A single phenylalanine stands out on this patch of the target. It is the only aromatic side chain in a site otherwise made of small or greasy residues and a few charged ones, and it sits on a strand that a binder can lie alongside. The target is RNA 2',3'-cyclic phosphodiesterase from bacteria, and the binder is a 64-residue minibinder. Structures and binding outcomes here all come from computer prediction; no assay has tested any of them.

Target sequence: MRLFLSLVPPIAIRALLLDRMQGLVVARWQSDAQLHVTLRFVGETDRHGAEALLLALGAERFTRIEARLDGFGWFDRKGRVDQLWAGLAPREPLAALHARLDRLCVRAGFEPEARKYVPHVTIARFARSTAPDPAGVTAWMASQPPLPGDPFGFDALRLMQSHVGRDGSVYETIAAFPLRG

Starting design: MKKYIVMYKEKNELKLEIFEDKKDFDKFMEKVDKEDDDSFIIMALYTDNVDFEIDIFEKLKKRL

Structure prediction before any mutation:
């Protein structure tokens, strides 16, 4: 099982992001079902690892987090953009939850996360053969109206499984841990 | 066949409910969510491996 920990933005936020998904021909725009905030990638996991993770998460209590959309950004691989995303602010509460989940995962027997955490919602991916350079994506970003800054919350921390589908990744919620507060 | 499982606390006791119907599951989730600090949801699952989740529940009881 290929697992990750995530938050799902409210329906109004997802609808707003879906409405912006146009005007970049090479973009593989994400569907409503693909929109999420990754908190911690877990990776390939067997039944024993899944048990350890569920026990660790079930022994914890998670508090509500508020966020707002904070502009657009991208990640690249060797000068070719592989993801276009919407940012989230403030970053600190999401980074703190990421760090807490990383410690929980390590205690449950998973490897520590080495990469810097940047909270985001991926809105487009790009095939390697058609991936633009950053200038192509920044032109699209400059053409967009500002993202609204109204605060919103998340209903649950989700343990999700990733599957390979016909039109990219398919995500299934395995367990939901309500956020309280 | 997949089932809905809810693990929750009520008066500091860990409990488990299993539902086949989404409407019954949603109704129960709302009921517990409306309770004050005496009751709260620990986790909710949708799975075809109920025995695995019962094993998780029993182990979780020992930790909490």
């Amino acid at each position: 099982m290929r697992l990750f920990l995530s938050l799902v933005p409210p329906i109004a936020i997802r609808a707003l992001l879906l409405d912006r998904m146009q005007g970049l021909v090479v973009a593989r725009w994400q569907s409503d079902a693909q929109l999420h905030v990754t908190l911690r990638f877990v990776g390939e996991t067997d039944r024993h690892g899944a048990e350890a993770l569920l026990l660790a998460l079930g022994a914890e209590r998670f508090t509500r987090i508020e966020a707002r959309l904070d502009g657009f950004g991208w990640f690249d691989r060797k000068g070719r953009v592989d993801q276009l995303w919407a940012g989230l602010a403030p970053r600190e509460p999401l980074a703190a939850l990421h760090a807490r989940l990383d410690r929980l995962c390590v205690r449950a027997g998973f490897e520590p996360e080495a990469r810097k955490y940047v909270p985001h919602v991926t809105i487009a991916r790009f095939a390697r053969s058609t991936a633009p350079d950053p200038a192509g994506v920044t032109a699209w970003m400059a053409s967009q109206p500002p993202l609204p800054g109204d605060p919103f919350g998340f209903d649950a921390l989700r343990l999700m499984q990733s599957h390979v589908g016909r039109d990219g990744s398919v995500y299934e919620t395995i367990a939901a841990f309500p956020l309280r507060g | 066949m997949k089932k809905y499982i809810v693990m929750y606390k009520e008066k500091n006791e860990l409990k488990l409910e299993i539902f086949e119907d989404k409407k019954d599951f949603d109704k129960f989730m709302e009921k517990v969510d409306k309770e004050d600090d005496d009751s709260f949801i620990i986790m909710a699952l949708y799975t075809d491996n109920v025995d695995f989740e019962i094993d998780i529940f029993e182990k979780l009881k020992k930790r909490l």

That phenylalanine is the target's Phe177. Around it lie Glu172, Ile174, Ala175, Ala176 and Pro178 on the strand, a helix carrying Arg47, Ala50, Glu51, Leu54 and Leu55, and the loop residues Arg61 and Arg180. In the starting model, the binder's third strand (Phe40 to Leu45) meets the target's strand, with a backbone hydrogen bond between the binder's Ala44 and the target's Ala176. The binder's second helix (Phe52 to Arg63) covers the target's helix. Each variant below changes one or two binder residues in the running best, which at first is the starting design.

## Variant 1: Glu53Phe

Problem: Position 53 is near the start of the binder's second helix. Is Glu53Phe predicted to leave the target bound more firmly than the running best does?

Solution: Yes, much more firmly, and it becomes the running best. Glu53 only grazes the target's Leu54, while Phe53 packs against it, and neighbouring Phe52 now reaches Leu54 too. A likely reason is that a greasy ring suits a leucine better than a charged side chain does.

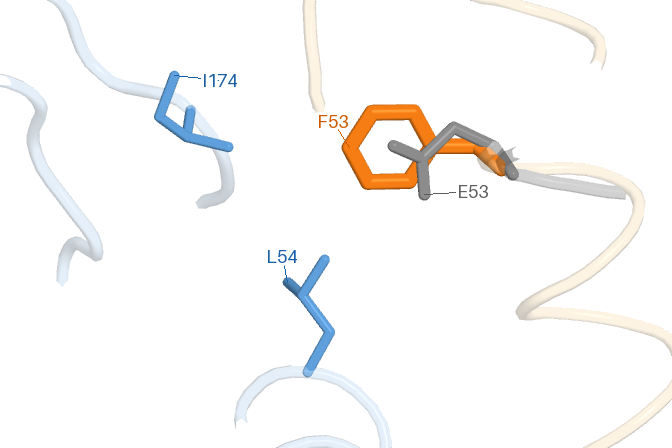
Close-up of Glu53Phe in the binder, with the old side chain in gray, the new one in orange and the target's Leu54 and Ile174 in blue. Here and below, any dashes link polar atoms that lie close in one sampled model; the description keeps to bonds found in a majority of the models.

## Variant 2: Ile56Gln with Lys59Phe

Problem: Both positions are on the second helix, facing the target's helix. Is this variant expected to keep, gain or lose binding to the target?

Solution: It is likely to lose a great deal of binding, so the running best stays. Before the change, Ile56 packs on Glu51, Leu54 and Leu55, and Lys59 pairs its charge with Glu51 while lying against Leu55. Afterwards the model can't settle on a placement for the binder. The pair removes a greasy contact and a charge pair together, which may be why it fails, but the two effects can't be separated.

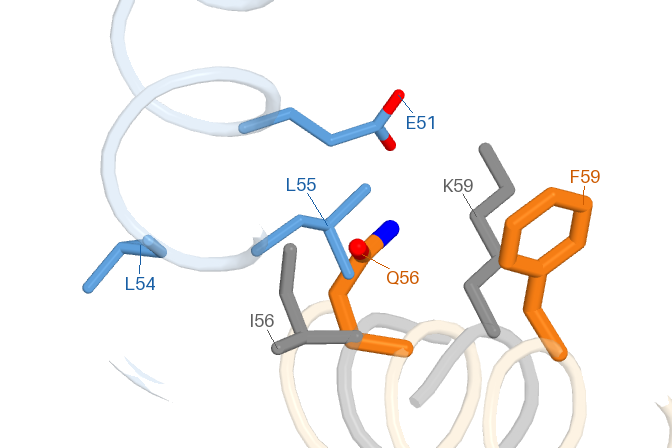
Close-up of Ile56Gln and Lys59Phe, laid onto the earlier design's pose, with the target's Glu51, Leu54 and Leu55.

## Variant 3: Ile42Ser with Leu45Glu

Problem: These two residues sit on the binder's third strand. Is the double mutation bad news for predicted binding?

Solution: Yes, very bad news, and the running best is unchanged. Ile42 packs on Gly58 and Leu45 on Ala175. Their replacements do find partners: the side chains of Ser42 and Glu45 form hydrogen bonds to the backbones of Gly58 and Ala175. But Lys2 loses its salt bridge with Glu172, and Phe53 loses its packing on Leu54. The new polar contacts apparently don't repay those losses, though the contacts alone can't say which mutation does the harm.

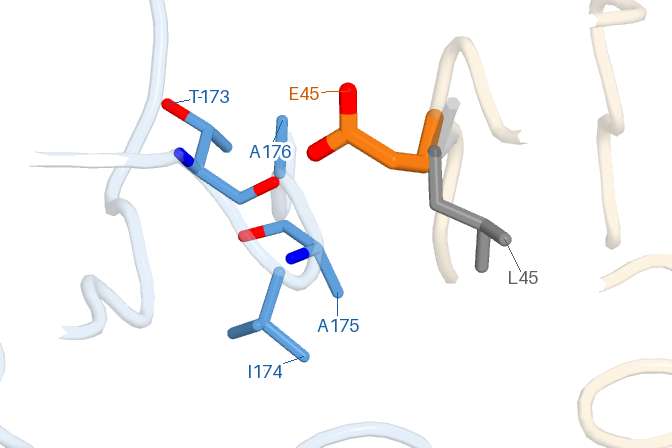
Close-up of Leu45Glu in the binder, with the target's Thr173, Ile174, Ala175 and Ala176.

## Variant 4: Ile42Ala

Problem: Here position 42 changes alone, to a smaller greasy residue. Does the model expect the target to be bound more firmly than by the running best?

Solution: No, about as firmly, so the running best is kept. Ile42's packing on Gly58 shrinks to a light touch. Elsewhere, the backbone of Asp37 gains a hydrogen bond to Arg61, and Leu60 packs on Ala59. These gains may offset the lost bulk. It seems that position 42 can be trimmed at little predicted cost.

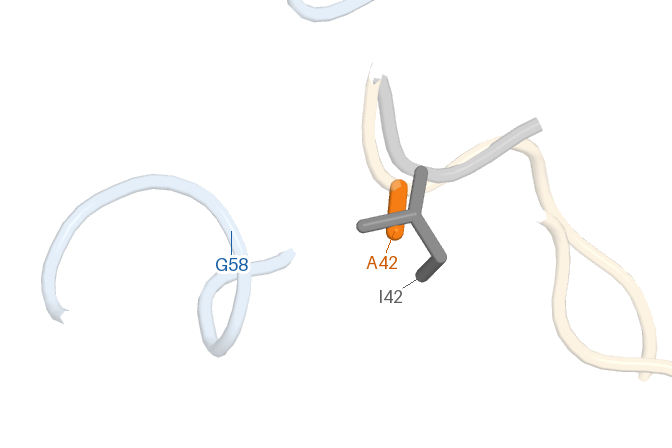
Close-up of Ile42Ala in the binder, with the target's Gly58.

## Variant 5: Asn49Ser

Problem: Asn49 is in the loop leading into the second helix. Is Asn49Ser expected to keep, gain or lose binding?

Solution: It is likely to keep it, at about the same level, and the running best stands. Asn49 lies at the fringe of Arg47 without a firm contact, and Ser49 does the same. Both side chains are small, polar and uncharged, so neither offers the arginine a charge partner.

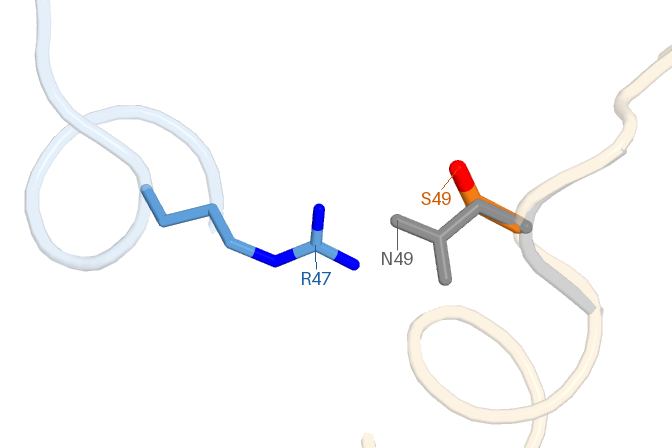
Close-up of Asn49Ser in the binder, with the target's Arg47.

## Variant 6: Phe52Ile

Problem: Phe52 is at the start of the second helix. Is swapping its ring for a branched aliphatic side chain bad news for predicted binding?

Solution: Yes, very bad news, and the mutation is not carried forward. In the running best, Phe52 packs on Arg47, Glu51 and Leu54 at once. With Ile52, the model no longer finds a docking it trusts. Isoleucine is greasy too, so the loss suggests that the size or flat shape of the ring matters here.

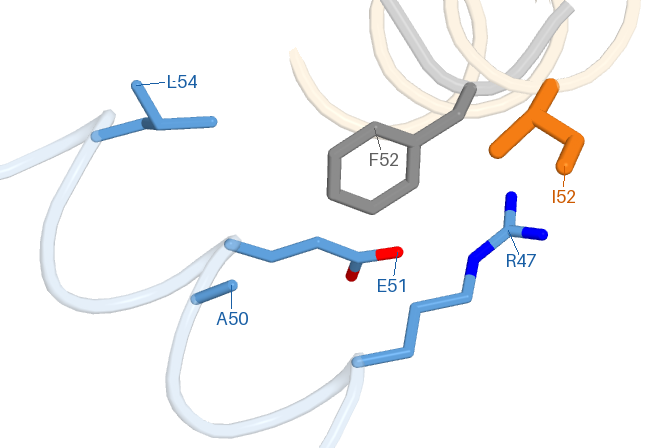
Close-up of Phe52Ile in the binder, with the target's Arg47, Ala50, Glu51 and Leu54.

## Variant 7: Met43Trp with Phe52His

Problem: One mutation enlarges a strand residue, and the other puts a smaller, more polar ring on the helix. Is the target predicted to be bound more firmly than by the running best?

Solution: No, far less firmly, so the running best remains. Met43 packs on Ala175 and Phe177, and Phe52 on Arg47, Glu51 and Leu54; none of this survives with confidence. Losing Phe52 again could be enough to explain it, which leaves the effect of Trp43 unknown.

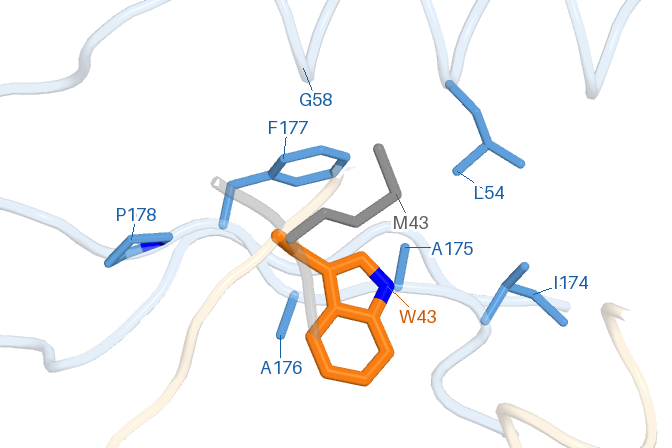
Close-up of Met43Trp in the binder, with the target's Leu54, Gly58, Ile174, Ala175, Ala176, Phe177 and Pro178.

## Variant 8: Ala44Lys with Phe52Leu

Problem: Ala44 is mid-strand, and Phe52 is on the helix. Is this variant expected to keep, gain or lose binding to the target?

Solution: It is likely to lose most of it, and the running best holds. Ala44's backbone hydrogen bond with Ala176 and Phe52's packing both vanish from any reliable model. Leucine, like isoleucine, lacks an aromatic ring, which may be the trouble, but Lys44 changes at the same time and could share the blame.

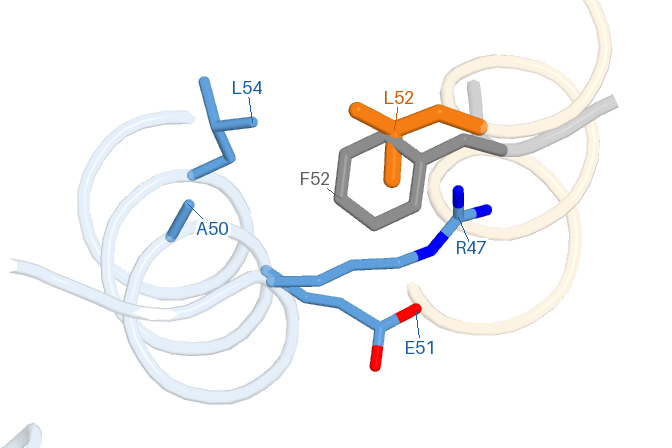
Close-up of Phe52Leu in the binder, with the target's Arg47, Ala50, Glu51 and Leu54.

## Variant 9: Phe52Lys

Problem: Lysine is long and could in principle reach Glu51. Is Phe52Lys, made alone, bad news for predicted binding?

Solution: Yes, very bad news, and the running best does not change. Phe52's contacts with Arg47, Glu51 and Leu54 go, and the model offers no dependable arrangement in return. Lysine brings a positive charge near Arg47 and has no ring to set against Leu54, a plausible reason for the drop.

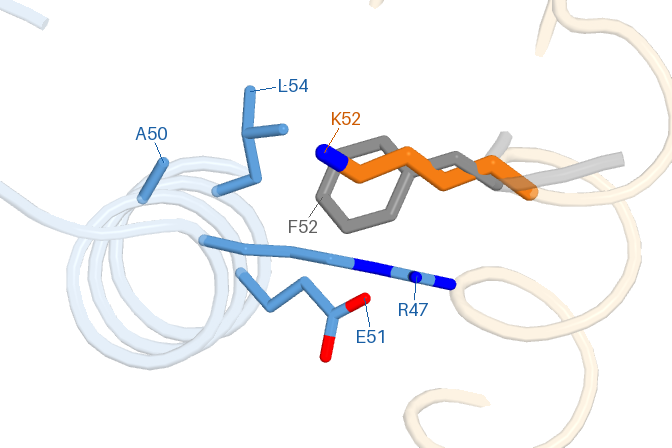
Close-up of Phe52Lys in the binder, with the target's Arg47, Ala50, Glu51 and Leu54.

## Variant 10: Lys2Arg with Phe52Tyr

Problem: Both mutations are conservative: one positive charge for another near the binder's start, and one aromatic ring for another on the helix. Does the model see firmer binding than in the running best?

Solution: No, about equally firm, so the running best is retained. Arg2 keeps the salt bridge with Glu172. Tyr52 still packs on Arg47 and Leu54, and its side chain adds hydrogen bonds to the backbones of Arg47 and Glu51. Leu60 gains Ala59, while Ile56 gives up Leu55. Keeping the charge and the ring probably explains why so little changes.

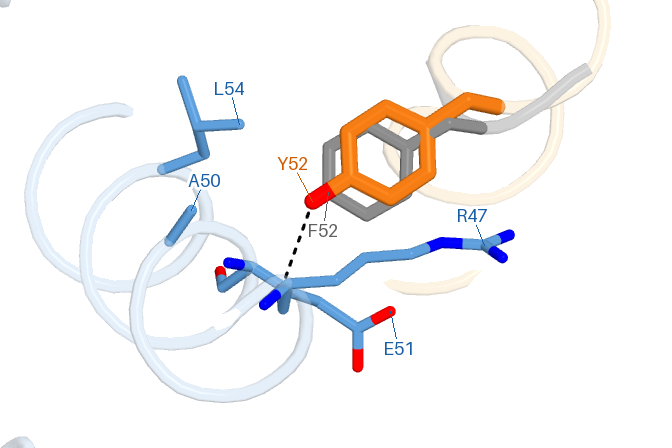
Close-up of Phe52Tyr in the binder, with the target's Arg47, Ala50, Glu51 and Leu54.

## Variant 11: Leu45His with Ile56Phe

Problem: Leu45 is at the end of the strand's contact stretch, and Ile56 is further along the second helix. Is this pair expected to keep, gain or lose binding?

Solution: It is likely to lose a lot, leaving the running best as it is. Leu45's packing on Ala175 and Ile56's on Glu51, Leu54 and Leu55 are both gone from any trusted pose. Phe56 is greasy but bulkier, so it may not fit where isoleucine does. His45 is an equally open suspect.

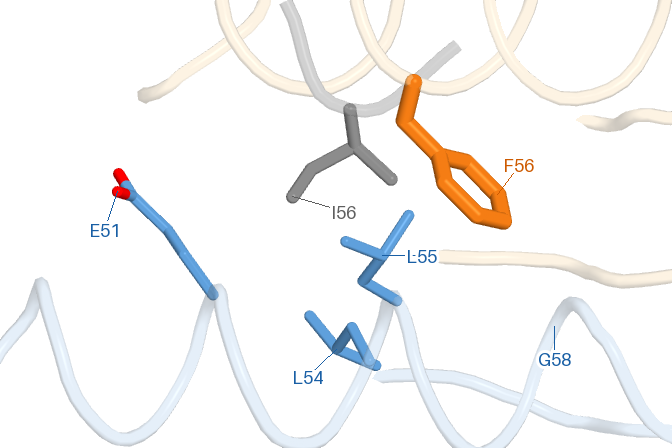
Close-up of Ile56Phe in the binder, with the target's Glu51, Leu54, Leu55 and Gly58.

## Variant 12: Phe53Tyr

Problem: This mutation adds one hydroxyl group to the ring introduced in the first variant. Is it bad news for predicted binding?

Solution: Yes, bad news, though not a collapse, and the running best keeps Phe53. Tyr53 packs on Leu54 just as Phe53 does, so the contacts don't explain the decline.

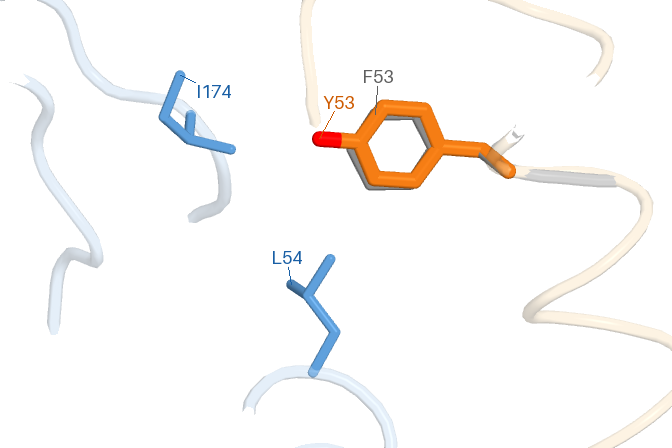
Close-up of Phe53Tyr in the binder, with the target's Leu54 and Ile174.

## Variant 13: Phe40Val with Met43Lys

Problem: Both residues are on the third strand, Phe40 at its start and Met43 near its middle. Is the target predicted to be held more firmly than by the running best?

Solution: No, far less firmly, and neither mutation is kept. Phe40 packs on Arg61 and Arg180, and Met43 on Ala175 and Phe177. With both replaced, the predicted complex loses its definition. A charged lysine is a poor match for alanine and phenylalanine, which may contribute, but Val40 also gives up a ring beside two arginines.

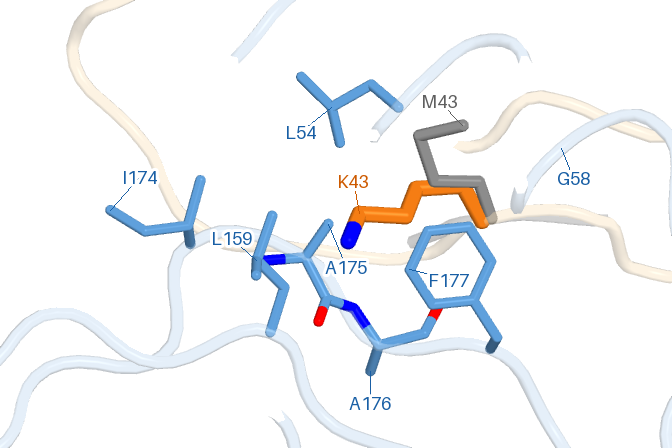
Close-up of Met43Lys, laid onto the earlier design's pose, with the target's Leu54, Gly58, Leu159, Ile174, Ala175, Ala176 and Phe177.

## Variant 14: Asp33Glu with Asn49Asp

Problem: Asp33 is on the binder's first helix, and Asn49 is in the loop already probed with serine. Is this variant expected to keep, gain or lose binding?

Solution: It is likely to gain binding, and it becomes the running best. Asp49 forms a salt bridge with Arg47, where Asn49 makes only slight contact. Position 33 has no lasting contact with the target before or after. The new charge pair is the likelier source of the gain, though neither mutation is tested alone.

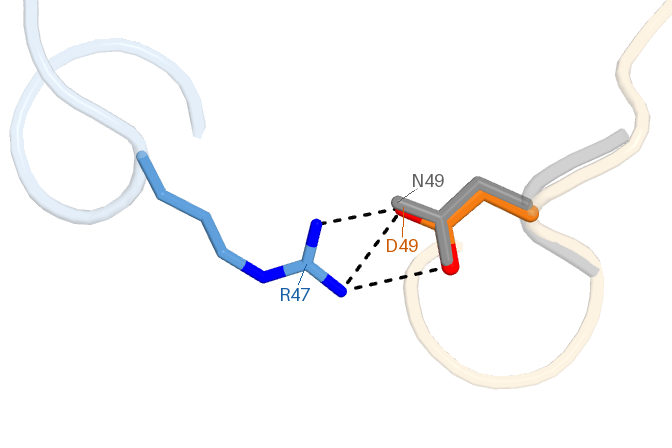
Close-up of Asn49Asp in the binder, with the target's Arg47.

## Variant 15: Ile41Ser

Problem: Ile41 is on the third strand. Is replacing it with a small polar residue bad news for predicted binding?

Solution: Yes, bad news, so the running best keeps Ile41. The isoleucine packs on Pro178, and Ser41 scarcely meets it. Met43 packs on Ala175 in this model, but that doesn't make up the difference. Serine is probably too small and too polar to cover a proline.

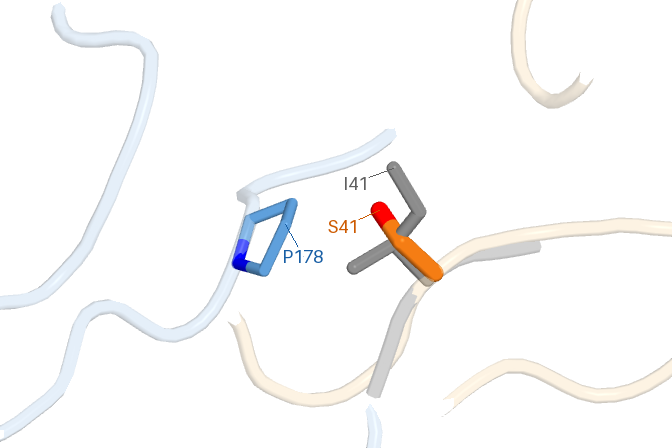
Close-up of Ile41Ser in the binder, with the target's Pro178.

## Variant 16: Phe40Leu with Ala44Gly

Problem: Both mutations trim the third strand, one of a ring and the other of a methyl group. Does the model predict firmer binding than in the running best?

Solution: No, it predicts much weaker binding, and the running best is untouched. Yet Leu40 still packs on Arg61 and Arg180, and Gly44 keeps the backbone hydrogen bond with Ala176. The one new feature is Lys9 coming close to Arg61, two positive charges that should repel. That alone hardly accounts for so large a drop.

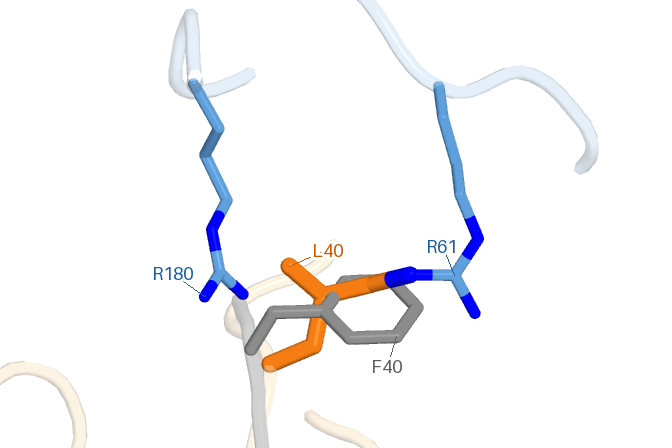
Close-up of Phe40Leu in the binder, with the target's Arg61 and Arg180.

## Variant 17: Ile42Tyr with Phe52Asp

Problem: A larger ring goes onto the strand, and a negative charge replaces the ring on the helix. Is this variant expected to keep, gain or lose binding to the target?

Solution: It is likely to lose a great deal of it, so the running best stays put. Ile42's packing on Gly58 and Phe52's on Arg47, Glu51 and Leu54 disappear along with a credible pose. Asp52 would bring a negative charge towards Glu51, a reasonable suspect, while Tyr42 remains unjudged.

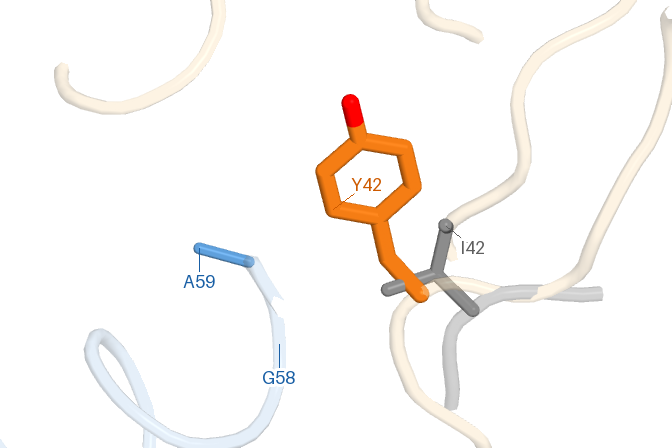
Close-up of Ile42Tyr in the binder, with the target's Gly58 and Ala59.

## Variant 18: Ala44Val with Leu45Ala

Problem: These neighbours on the third strand swap sizes, the first growing and the second shrinking. Is that bad news for predicted binding?

Solution: No, it's good news, and this variant becomes the running best. Val44 keeps the backbone hydrogen bond with Ala176. Ala45 gives up Leu45's packing on Ala175 and only skims Ile174. Around them, Met43 now packs on Leu54 and Ala175, and Phe52 adds Ala50, while Ile56 loses Glu51. The smaller Ala45 may let its neighbours settle closer, but the two mutations can't be credited separately.

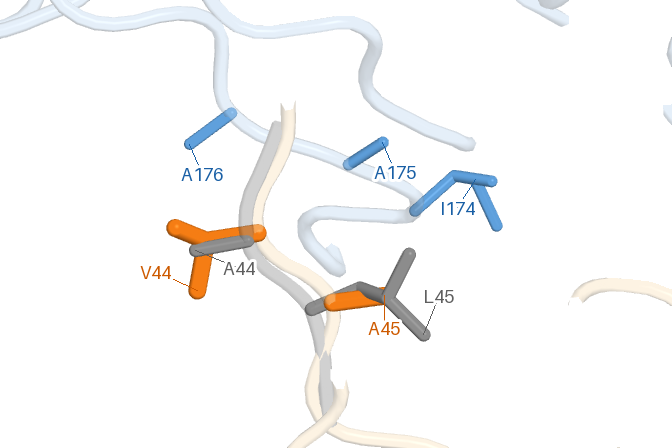
Close-up of Ala44Val and Leu45Ala in the binder, with the target's Ile174, Ala175 and Ala176.

## What this target wants from a binder

The last variant is the overall best, and it is predicted to bind far better than the starting design. It carries Asp33Glu, Ala44Val, Leu45Ala, Asn49Asp and Glu53Phe.

Final design: MKKYIVMYKEKNELKLEIFEDKKDFDKFMEKVEKEDDDSFIIMVAYTDDVDFFIDIFEKLKKRL

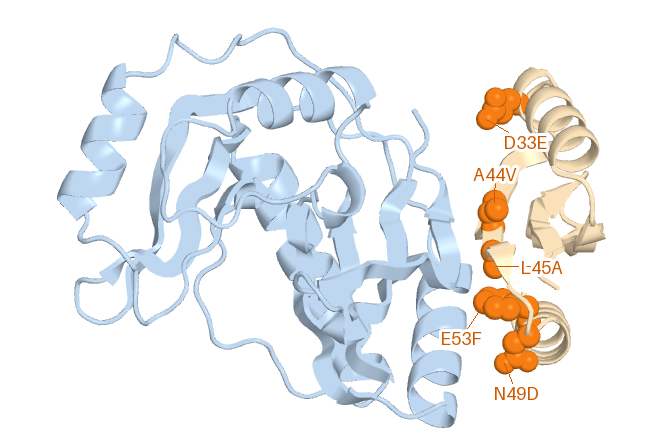
The whole final complex, target pale blue and binder pale orange, with the side chains that differ from the start as orange spheres.

The predictions favor an aromatic residue at position 52 above all, set against Arg47, Glu51 and Leu54. Isoleucine and lysine each fail there alone, and tyrosine holds up alongside Lys2Arg. Position 53 favors phenylalanine over glutamate, and over tyrosine by a smaller margin.

Charges pay where they have a partner. Asp49 facing Arg47 appears helpful, and a positive residue at position 2 keeps its bridge to Glu172. Lys59 pairs with Glu51, though its value is tested only together with Ile56. Asp55 still sits near Glu51 in the final model, a like-charge pairing that remains untested.

On the strand, a greasy residue at 41 suits Pro178, while 42 tolerates alanine. Met43 lies against Phe177, and its replacements with tryptophan and lysine fail only in pairs, so the need for methionine is likely rather than shown. The same doubt covers Phe40 beside the two arginines and Ile56 over the leucines. Valine at 44 with alanine at 45 works as a pair.

What the predictions advise against is losing the ring at 52, putting serine at 41, and, more tentatively, placing polar or charged side chains against the alanines, leucines and Phe177.